# Substitutions in a nanobody against a bacterial pyridoxamine 5'-phosphate oxidase N-terminal domain-containing protein

Target sequence: MSVAELDRHRYLCLATVRRNGSEVRTPVWFASADGKLYVFSAGNSGKVKRLRHSSRARVAPCDARGGVRGDWREVTARVVTDRRLIERAHDALRAKYGWQLRILDLFARLAGRIERRAWIEIE

Starting nanobody, numbered sequentially: EVQLVESGGGLVQPGRSLTLSCAASGFAHIEYIMGWYRQAPGKQRELVAAIFSRFTLYADSVKGRFTISRDNAKNSIYLQMNSLRPEDTALYYCAALSIHSPTQYWGQGTQVTVSS

In silico complex, binder last:
Amino acid sequence: MSVAELDRHRYLCLATVRRNGSEVRTPVWFASADGKLYVFSAGNSGKVKRLRHSSRARVAPCDARGGVRGDWREVTARVVTDRRLIERAHDALRAKYGWQLRILDLFARLAGRIERRAWIEIE
Amino acid sequence: EVQLVESGGGLVQPGRSLTLSCAASGFAHIEYIMGWYRQAPGKQRELVAAIFSRFTLYADSVKGRFTISRDNAKNSIYLQMNSLRPEDTALYYCAALSIHSPTQYWGQGTQVTVSS
């Protein structure tokens, strides 16, 4: 499934790997930019910690609760810090999710959590 | 199991008031943006009001007329709707949206009809 085909799905399930080899599957906000997928998470989340040990991951389209709706794809997922890239990824997410993301961003900003997001590039 | 149960809808005359209630169970609502959304026939679902921590947000069309509130002890939110207008007629949904992920829960909706 191509990046463009994945991006037509509302949500993505991101599977990251614990040290013991087991997977943790989480639904994520995602959007495409420049032929890659971008995701954000809380910077102290388990998925971010796991990605610092291994960039190997799997993705599949899913519902908002993580119920898988398609085939898994092996990917590389890494945390990115380039501010211009993050702004482009965030713009793509705002365009994809509209009002839902605007509400989330507003409250995250008010609560001082928006700067603590980690941004993940998936290819 | 996570549940959101709305109540308090009904048929009312223009200018009257209603209070909607949403009881949440199966999660700690403090980690979620709790809110009210509405959908009129043939229209898209739209935000009415939301609350997270001490912060609230209202759609422009309801500011000054509607008030969202929260009772942490009852794990519940409320929508006080004053000065109701026919254009407020819609199915009203309670929702919990995670601040950190796309995890979300929706109630079944409660109908509000404002008519003479």
């Amino acid at each position: 499934m191509s990046v463009a085909e994945l991006d037509r799905h509302r949500y993505l399930c991101l599977a990251t790997v614990r040290r013991n080899g087991s997977e943790v599957r989480t639904p994520v906000w995602f959007a495409s930019a420049d032929g890659k997928l971008y995701v954000f998470s809380a910077g102290n989340s388990g998925k971010v910690k796991r990605l610092r040990h291994s960039s190997r991951a799997r993705v599949a389209p899913c519902d908002a609760r993580g119920g898988v709706r398609g085939d898994w794809r092996e990917v590389t997922a890494r945390v990115v810090t380039d501010r211009r890239l993050i702004e482009r990824a965030h713009d793509a997410l705002r365009a994809k999710y509209g009002w839902q993301l605007r509400i989330l961003d507003l409250f995250a900003r008010l609560a001082g959590r928006i700067e603590r997001r980690a941004w993940i590039e998936i290819e | 199991e996570v549940q959101l149960v709305e109540s308090g809808g009904g048929l009312v005359q223009p200018g009257r008031s209603l209070t909607l209630s949403c009881a949440a169970s199966g999660f700690a609502h403090i980690e979620y943006i709790m809110g009210w959304y509405r959908q009129a026939p043939g229209k898209q679902r739209e935000l009415v009001a939301a609350i997270f921590s001490r912060f609230t947000l209202y759609a422009d069309s309801v500011k000054g007329r509607f008030t969202i509130s929260r009772d942490n002890a009852k794990n519940s939110i409320y929508l006080q709707m004053n000065s109701l207008r026919p254009e407020d007629t819609a199915l009203y949904y309670c929702a919990a949206l995670s601040i950190h992920s796309p995890t979300q829960y929706w109630g079944q909706g409660t109908q509000v009809t404002v008519s003479s």

Every structure and every change in binding described here is computed, not measured.

## p.Ile33Asp and p.Pro102Val

Under p.Ile33Asp and p.Pro102Val, predicted binding is far worse than at the start. Ile33 in the binder's CDR1 originally rests against target Leu104 and Phe107, while Pro102 in CDR3 nestles against target Tyr11, Pro27, Val28 and Trp29. The variant has no reliable pose. Placing a charge against hydrophobic residues is probably costly, but either substitution could be responsible. The starting nanobody remains the working design.

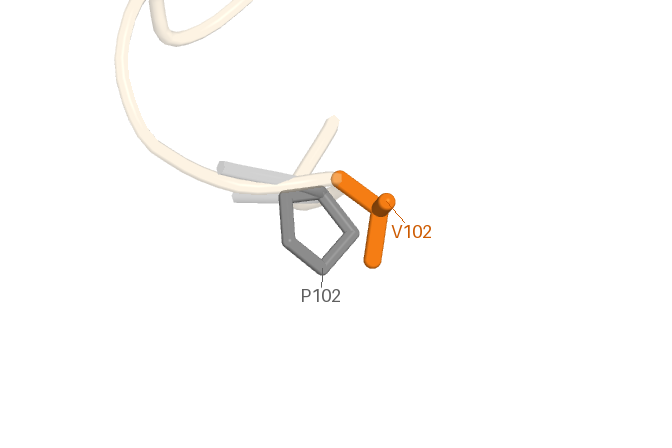
The p.Pro102Val site, with the old binder overlaid on the new pose, shows the old side chain in gray and the new in orange, with no target residue (blue in close-ups) near enough to draw. Throughout, dashed lines are the polar contacts of just the one model drawn; some don't hold up in repeat predictions, and the text doesn't count them.

## p.Thr56Met, p.His100Phe and p.Ser101Tyr

With p.Thr56Met, p.His100Phe and p.Ser101Tyr, the nanobody is predicted to associate less readily than the working design. Position 56 in CDR2 only grazes target Phe107 either way. In CDR3, Phe100 exchanges a hydrogen bond to target Arg113 for a backbone bond with Ala42. Tyr101 meets target Ser41 but loses the backbone hydrogen bond to Trp29, and the binder's Pro102 gives up much of its original packing. This rearrangement seems to outweigh new contacts elsewhere.

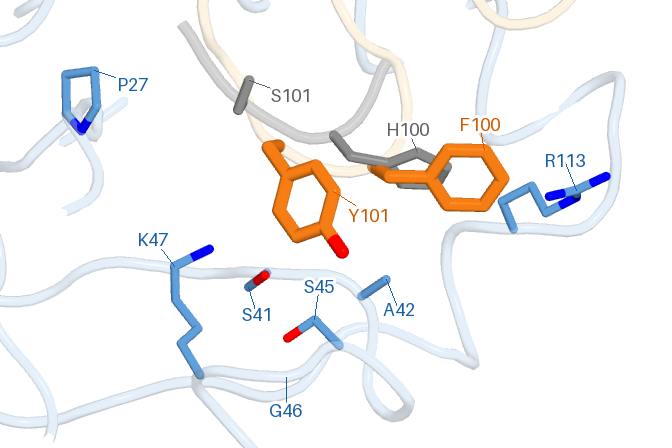
The p.His100Phe and p.Ser101Tyr sites with target Ser41, Ala42 and Arg113.

## p.Ile33Phe

The computed reading of p.Ile33Phe is a probable large loss in affinity. Isoleucine fits against target Leu104 and Phe107, whereas phenylalanine yields no dependable complex. Both are hydrophobic, so the ring may simply be too bulky.

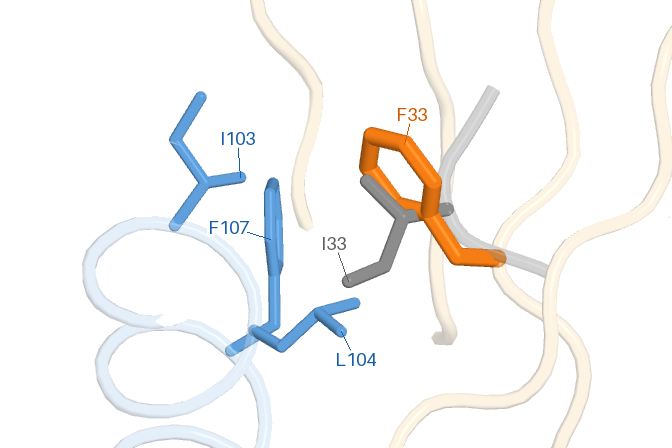
The p.Ile33Phe site with target Ile103, Leu104 and Phe107.

## p.Ser53Glu

Against the working design, p.Ser53Glu wins on predicted affinity. Ser53 in CDR2 has no stable partner, but glutamate forms a salt bridge with target Arg113. Its longer reach and negative charge plausibly suit this arginine, which already pairs with the binder's Glu31. The substitution is carried forward.

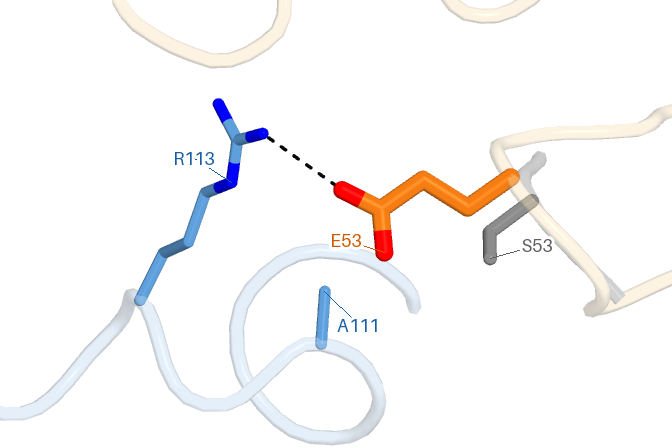
The p.Ser53Glu site with target Ala111 and Arg113.

## p.Ser101Leu

If p.Ser101Leu is introduced, the predicted verdict for binding is impairment. Leucine lies against target Thr26, and the backbone hydrogen bond to target Trp29 disappears. A side chain can disturb a backbone bond by shifting its loop, which may be what happens here.

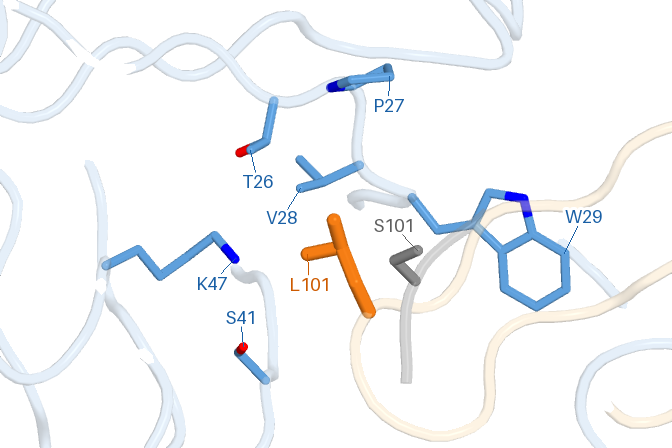
The p.Ser101Leu site with target Thr26, Pro27 and Trp29.

## p.Phe52Ile

Under p.Phe52Ile, modelled binding is far worse. Phe52 in CDR2 contacts target Phe107, Ala111 and Arg113, and with isoleucine the nanobody cannot be placed with confidence. A smaller, branched side chain probably cannot cover this helical surface as the flat ring does.

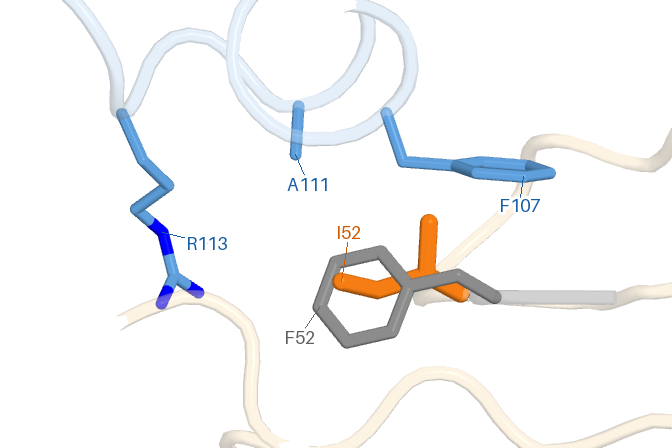
The p.Phe52Ile site with target Phe107, Ala111 and Arg113.

## p.Gln104Trp

The p.Gln104Trp variant is expected to associate less readily than the working design. Gln104 in CDR3 sits against target Ala64. Tryptophan instead meets target Trp29 and Gln100, hydrogen bonding to the latter. These new contacts apparently fail to repay the cost of accommodating a large ring.

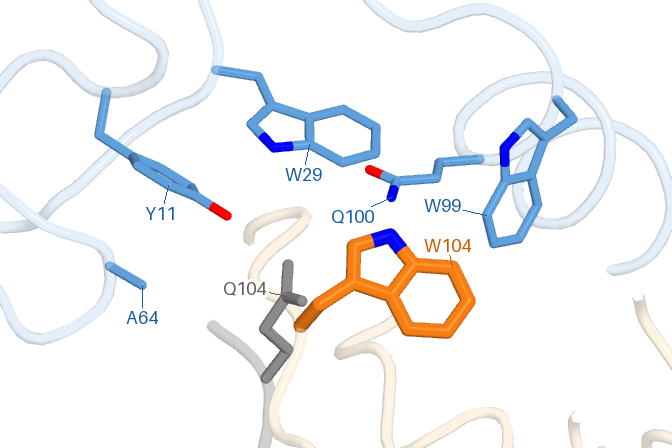
The p.Gln104Trp site with target Trp29, Ala64 and Gln100.

## p.Phe52Leu and p.Tyr105Asp

For p.Phe52Leu with p.Tyr105Asp, the prediction points to a large loss in affinity. Leu52 keeps target Phe107 but loses Ala111 and Arg113. In CDR3, Asp105 replaces tyrosine's packing against target Arg65 with a salt bridge. The isoleucine result makes position 52 the likelier cause, although this design cannot separate the two.

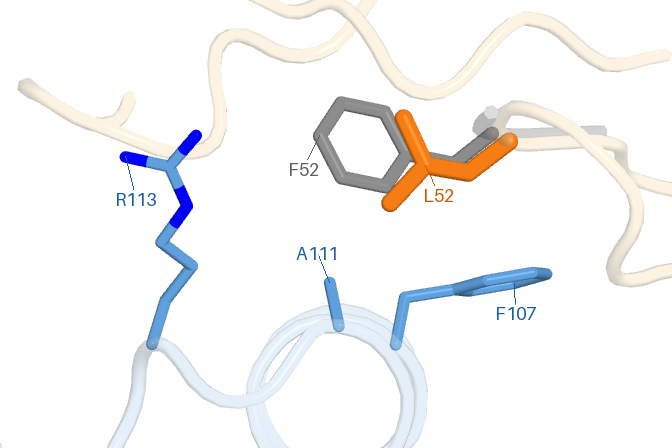
The p.Phe52Leu site with target Phe107, Ala111 and Arg113.

## p.Phe52Val and p.His100Gln

Against the working design, p.Phe52Val with p.His100Gln loses heavily on computed affinity. Beforehand, Phe52 covers the target helix and His100 touches target Ala42; afterwards, the pose is too uncertain to interpret. The result again fits a need for the ring at position 52, though glutamine may contribute.

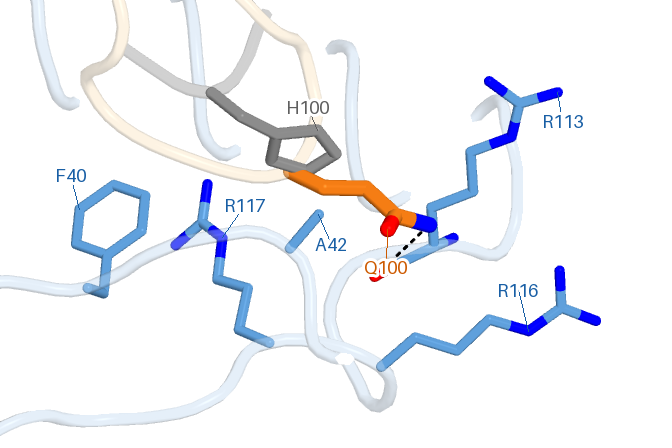
The p.His100Gln site with target Phe40, Ala42 and Arg113.

## p.Ser101Phe

Introducing p.Ser101Phe is predicted to impair binding. The backbone hydrogen bond to target Trp29 is lost, and the ring only brushes target Pro27, Phe40, Ser41 and Lys47, seemingly offering little in return.

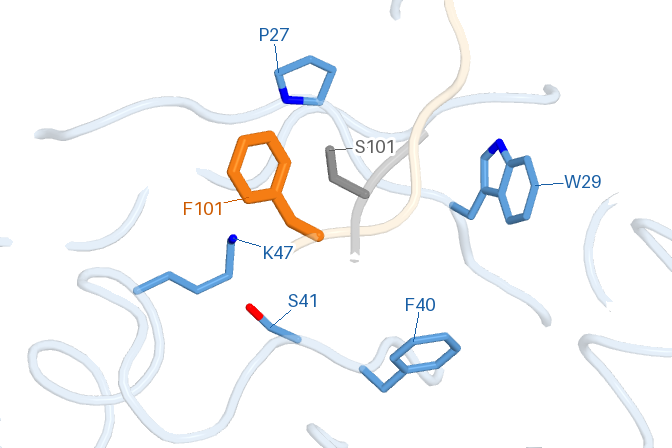
The p.Ser101Phe site with target Pro27, Trp29, Phe40, Ser41 and Lys47.

## p.His100Phe and p.Pro102Phe

Under p.His100Phe and p.Pro102Phe, expected binding is far worse. His100 ordinarily meets target Ala42, and Pro102 fits against target Tyr11 and Pro27 through Trp29. No trustworthy pose emerges with both rings. Added bulk and the loss of proline's rigidity could each distort CDR3.

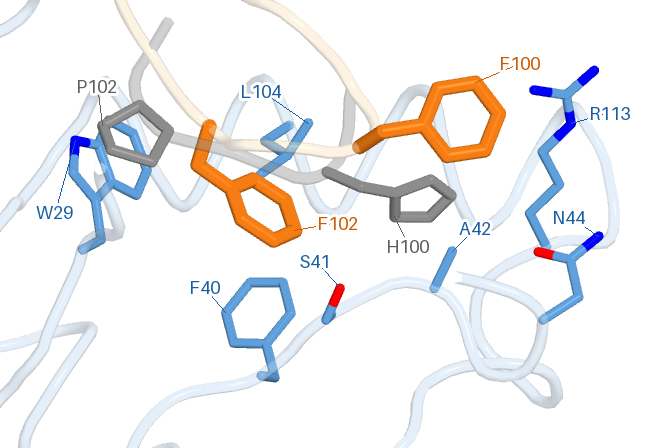
The p.His100Phe and p.Pro102Phe sites with target Trp29, Phe40, Ala42 and Arg113.

## p.Ser98His

The p.Ser98His variant is predicted to associate more readily than the working design. Serine and histidine at this CDR3 position both merely skim target Leu104, so the contacts do not explain the gain. His98 joins Glu53 in the working design.

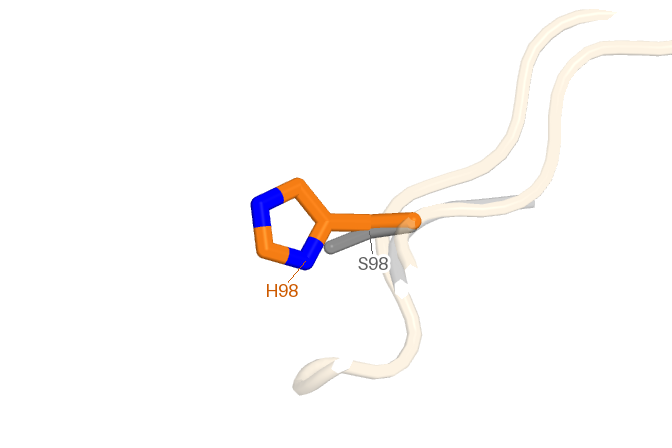
The p.Ser98His site, with no target residue close enough to draw.

## p.Gln104Tyr

The modelled reading of p.Gln104Tyr is a probable steep loss in affinity. The side chain moves from target Ala64 to Trp99 and Gln100. The backbone hydrogen bond to target Trp29 passes from the binder's Ser101 to Pro102, which leaves target Tyr11 and Pro27. An aromatic residue here appears to pull CDR3 out of position.

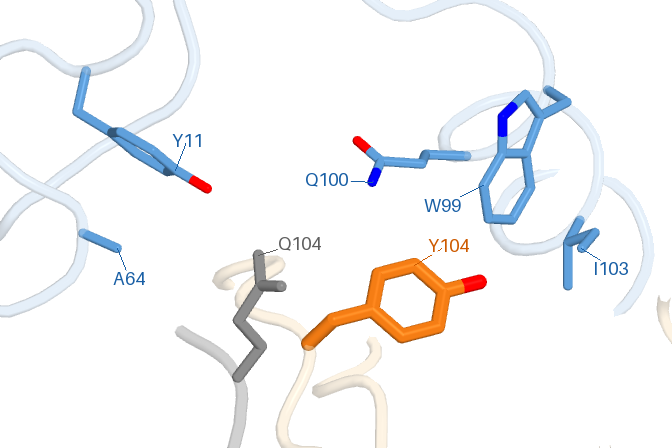
The p.Gln104Tyr site with target Tyr11, Ala64, Trp99 and Gln100.

## p.Ile51Phe and p.Leu57Tyr

Against the working design, p.Ile51Phe with p.Leu57Tyr wins on predicted affinity. Both CDR2 positions keep their partners: 51 grazes target Phe107, and 57 leans on target Leu106 and Phe107. Elsewhere, the binder's His100 gains contact with target Arg113, and its Gln104 hydrogen bonds to target Gln100. The benefit may be indirect and cannot be assigned to either substitution. Both are carried forward.

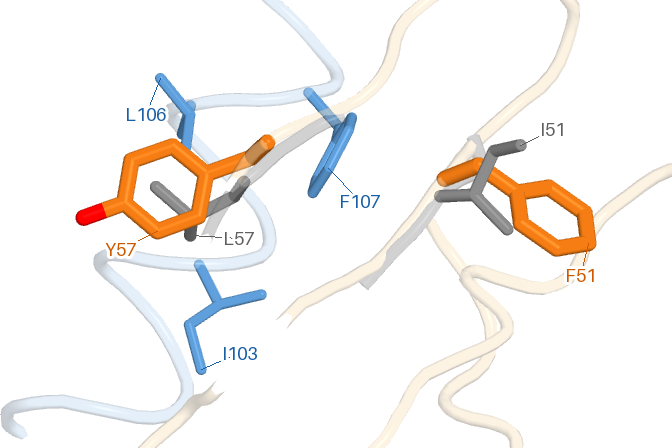
The p.Ile51Phe and p.Leu57Tyr sites with target Ile103, Leu106 and Phe107.

## p.Glu31Asp, p.Glu53Ser and p.Phe55Ser

If p.Glu31Asp, p.Glu53Ser and p.Phe55Ser are introduced, the computed verdict is impaired binding. Asp31 in CDR1 keeps its salt bridge to target Arg113, but position 53 loses its own. Ser55 in CDR2 still meets target Phe107 and Leu110, but no longer Ala111. The missing charge and smaller hydrophobic surface may both matter.

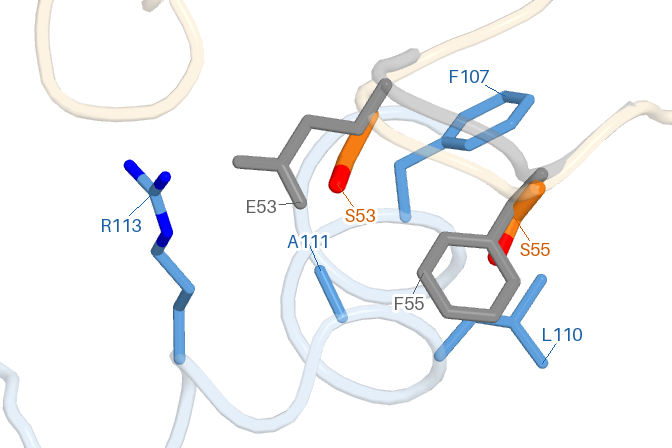
The p.Glu53Ser and p.Phe55Ser sites with target Phe107, Leu110, Ala111 and Arg113.

## p.Ser101Leu on the current working design

Under p.Ser101Leu, predicted binding is now essentially unaffected. This time leucine preserves the backbone hydrogen bond to target Trp29, which may explain why it is tolerated. The binder's His100 also bonds to that tryptophan, while leaving target Arg113. A substitution's effect can thus depend on the surrounding sequence. The working design keeps Ser101.

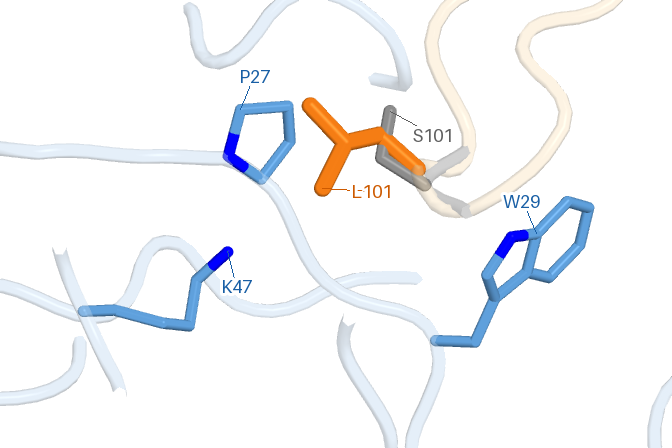
The p.Ser101Leu site with target Pro27, Trp29 and Lys47.

## p.Tyr57Lys, p.His100Glu and p.Ser101Leu

With p.Tyr57Lys, p.His100Glu and p.Ser101Leu, the nanobody is predicted to associate more readily than the working design. Lys57 retains target Leu106 and Phe107 and adds Leu110, presumably through its long hydrocarbon stem. Leu101 maintains the backbone bond to target Trp29.

Where His100 rests against target Ala42 and Arg113, Glu100 forms a salt bridge with target Lys47 and hydrogen bonds to Ser41 and the Ala42 backbone. Its own backbone bonds to target Trp29. This polar network is a plausible source of the gain, though no design isolates it. All three substitutions are kept.

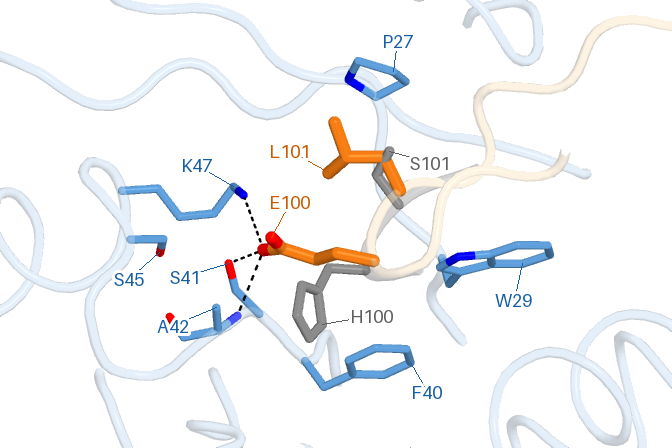
The p.His100Glu and p.Ser101Leu sites with target Trp29, Ser41, Ala42 and Lys47.

## The combined substitutions

The best design of the series carries p.Ile51Phe, p.Ser53Glu, p.Leu57Lys, p.Ser98His, p.His100Glu and p.Ser101Leu. Its interface is modelled with confidence, and its predicted binding is far better than that of the starting nanobody.

Final sequence: EVQLVESGGGLVQPGRSLTLSCAASGFAHIEYIMGWYRQAPGKQRELVAAFFERFTKYADSVKGRFTISRDNAKNSIYLQMNSLRPEDTALYYCAALHIELPTQYWGQGTQVTVSS

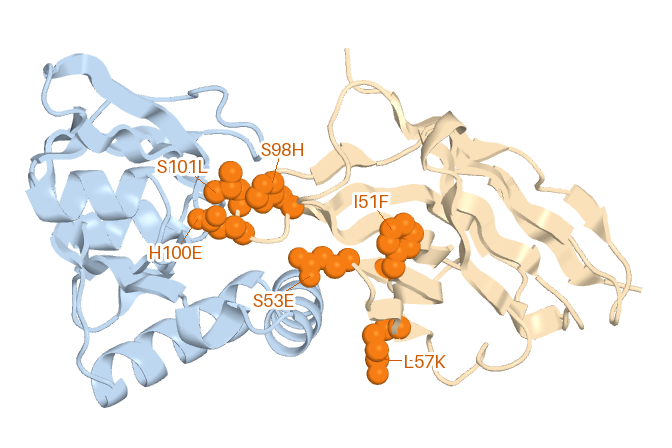
The whole final complex, with the target pale blue, the binder pale orange and side chains that differ from the start as orange spheres.

## What this target wants from a binder

The predictions favor hydrophobic cover for the target helix around Phe107, supplied by the binder's Ile33, Ala50, Phe52, Phe55 and Ile99. Position 52 does best with its aromatic ring, while leucine, tyrosine and lysine all make contact from position 57.

They also favor acidic side chains beside the target's positive charges: binder positions 31 and 53 facing Arg113, and position 100 facing Lys47. CDR3 fares best with a backbone hydrogen bond from position 101 to target Trp29, a compact proline at 102 and a slender, polar glutamine at 104.

The predictions argue against aromatic rings at binder positions 33, 101 and 104, and against smaller aliphatic residues at 52. Aspartate at 33 and replacements for Pro102 also look risky, though they appear only in combinations. New contacts seem a poor trade when they cost CDR3 its seat against target Tyr11 and Trp29.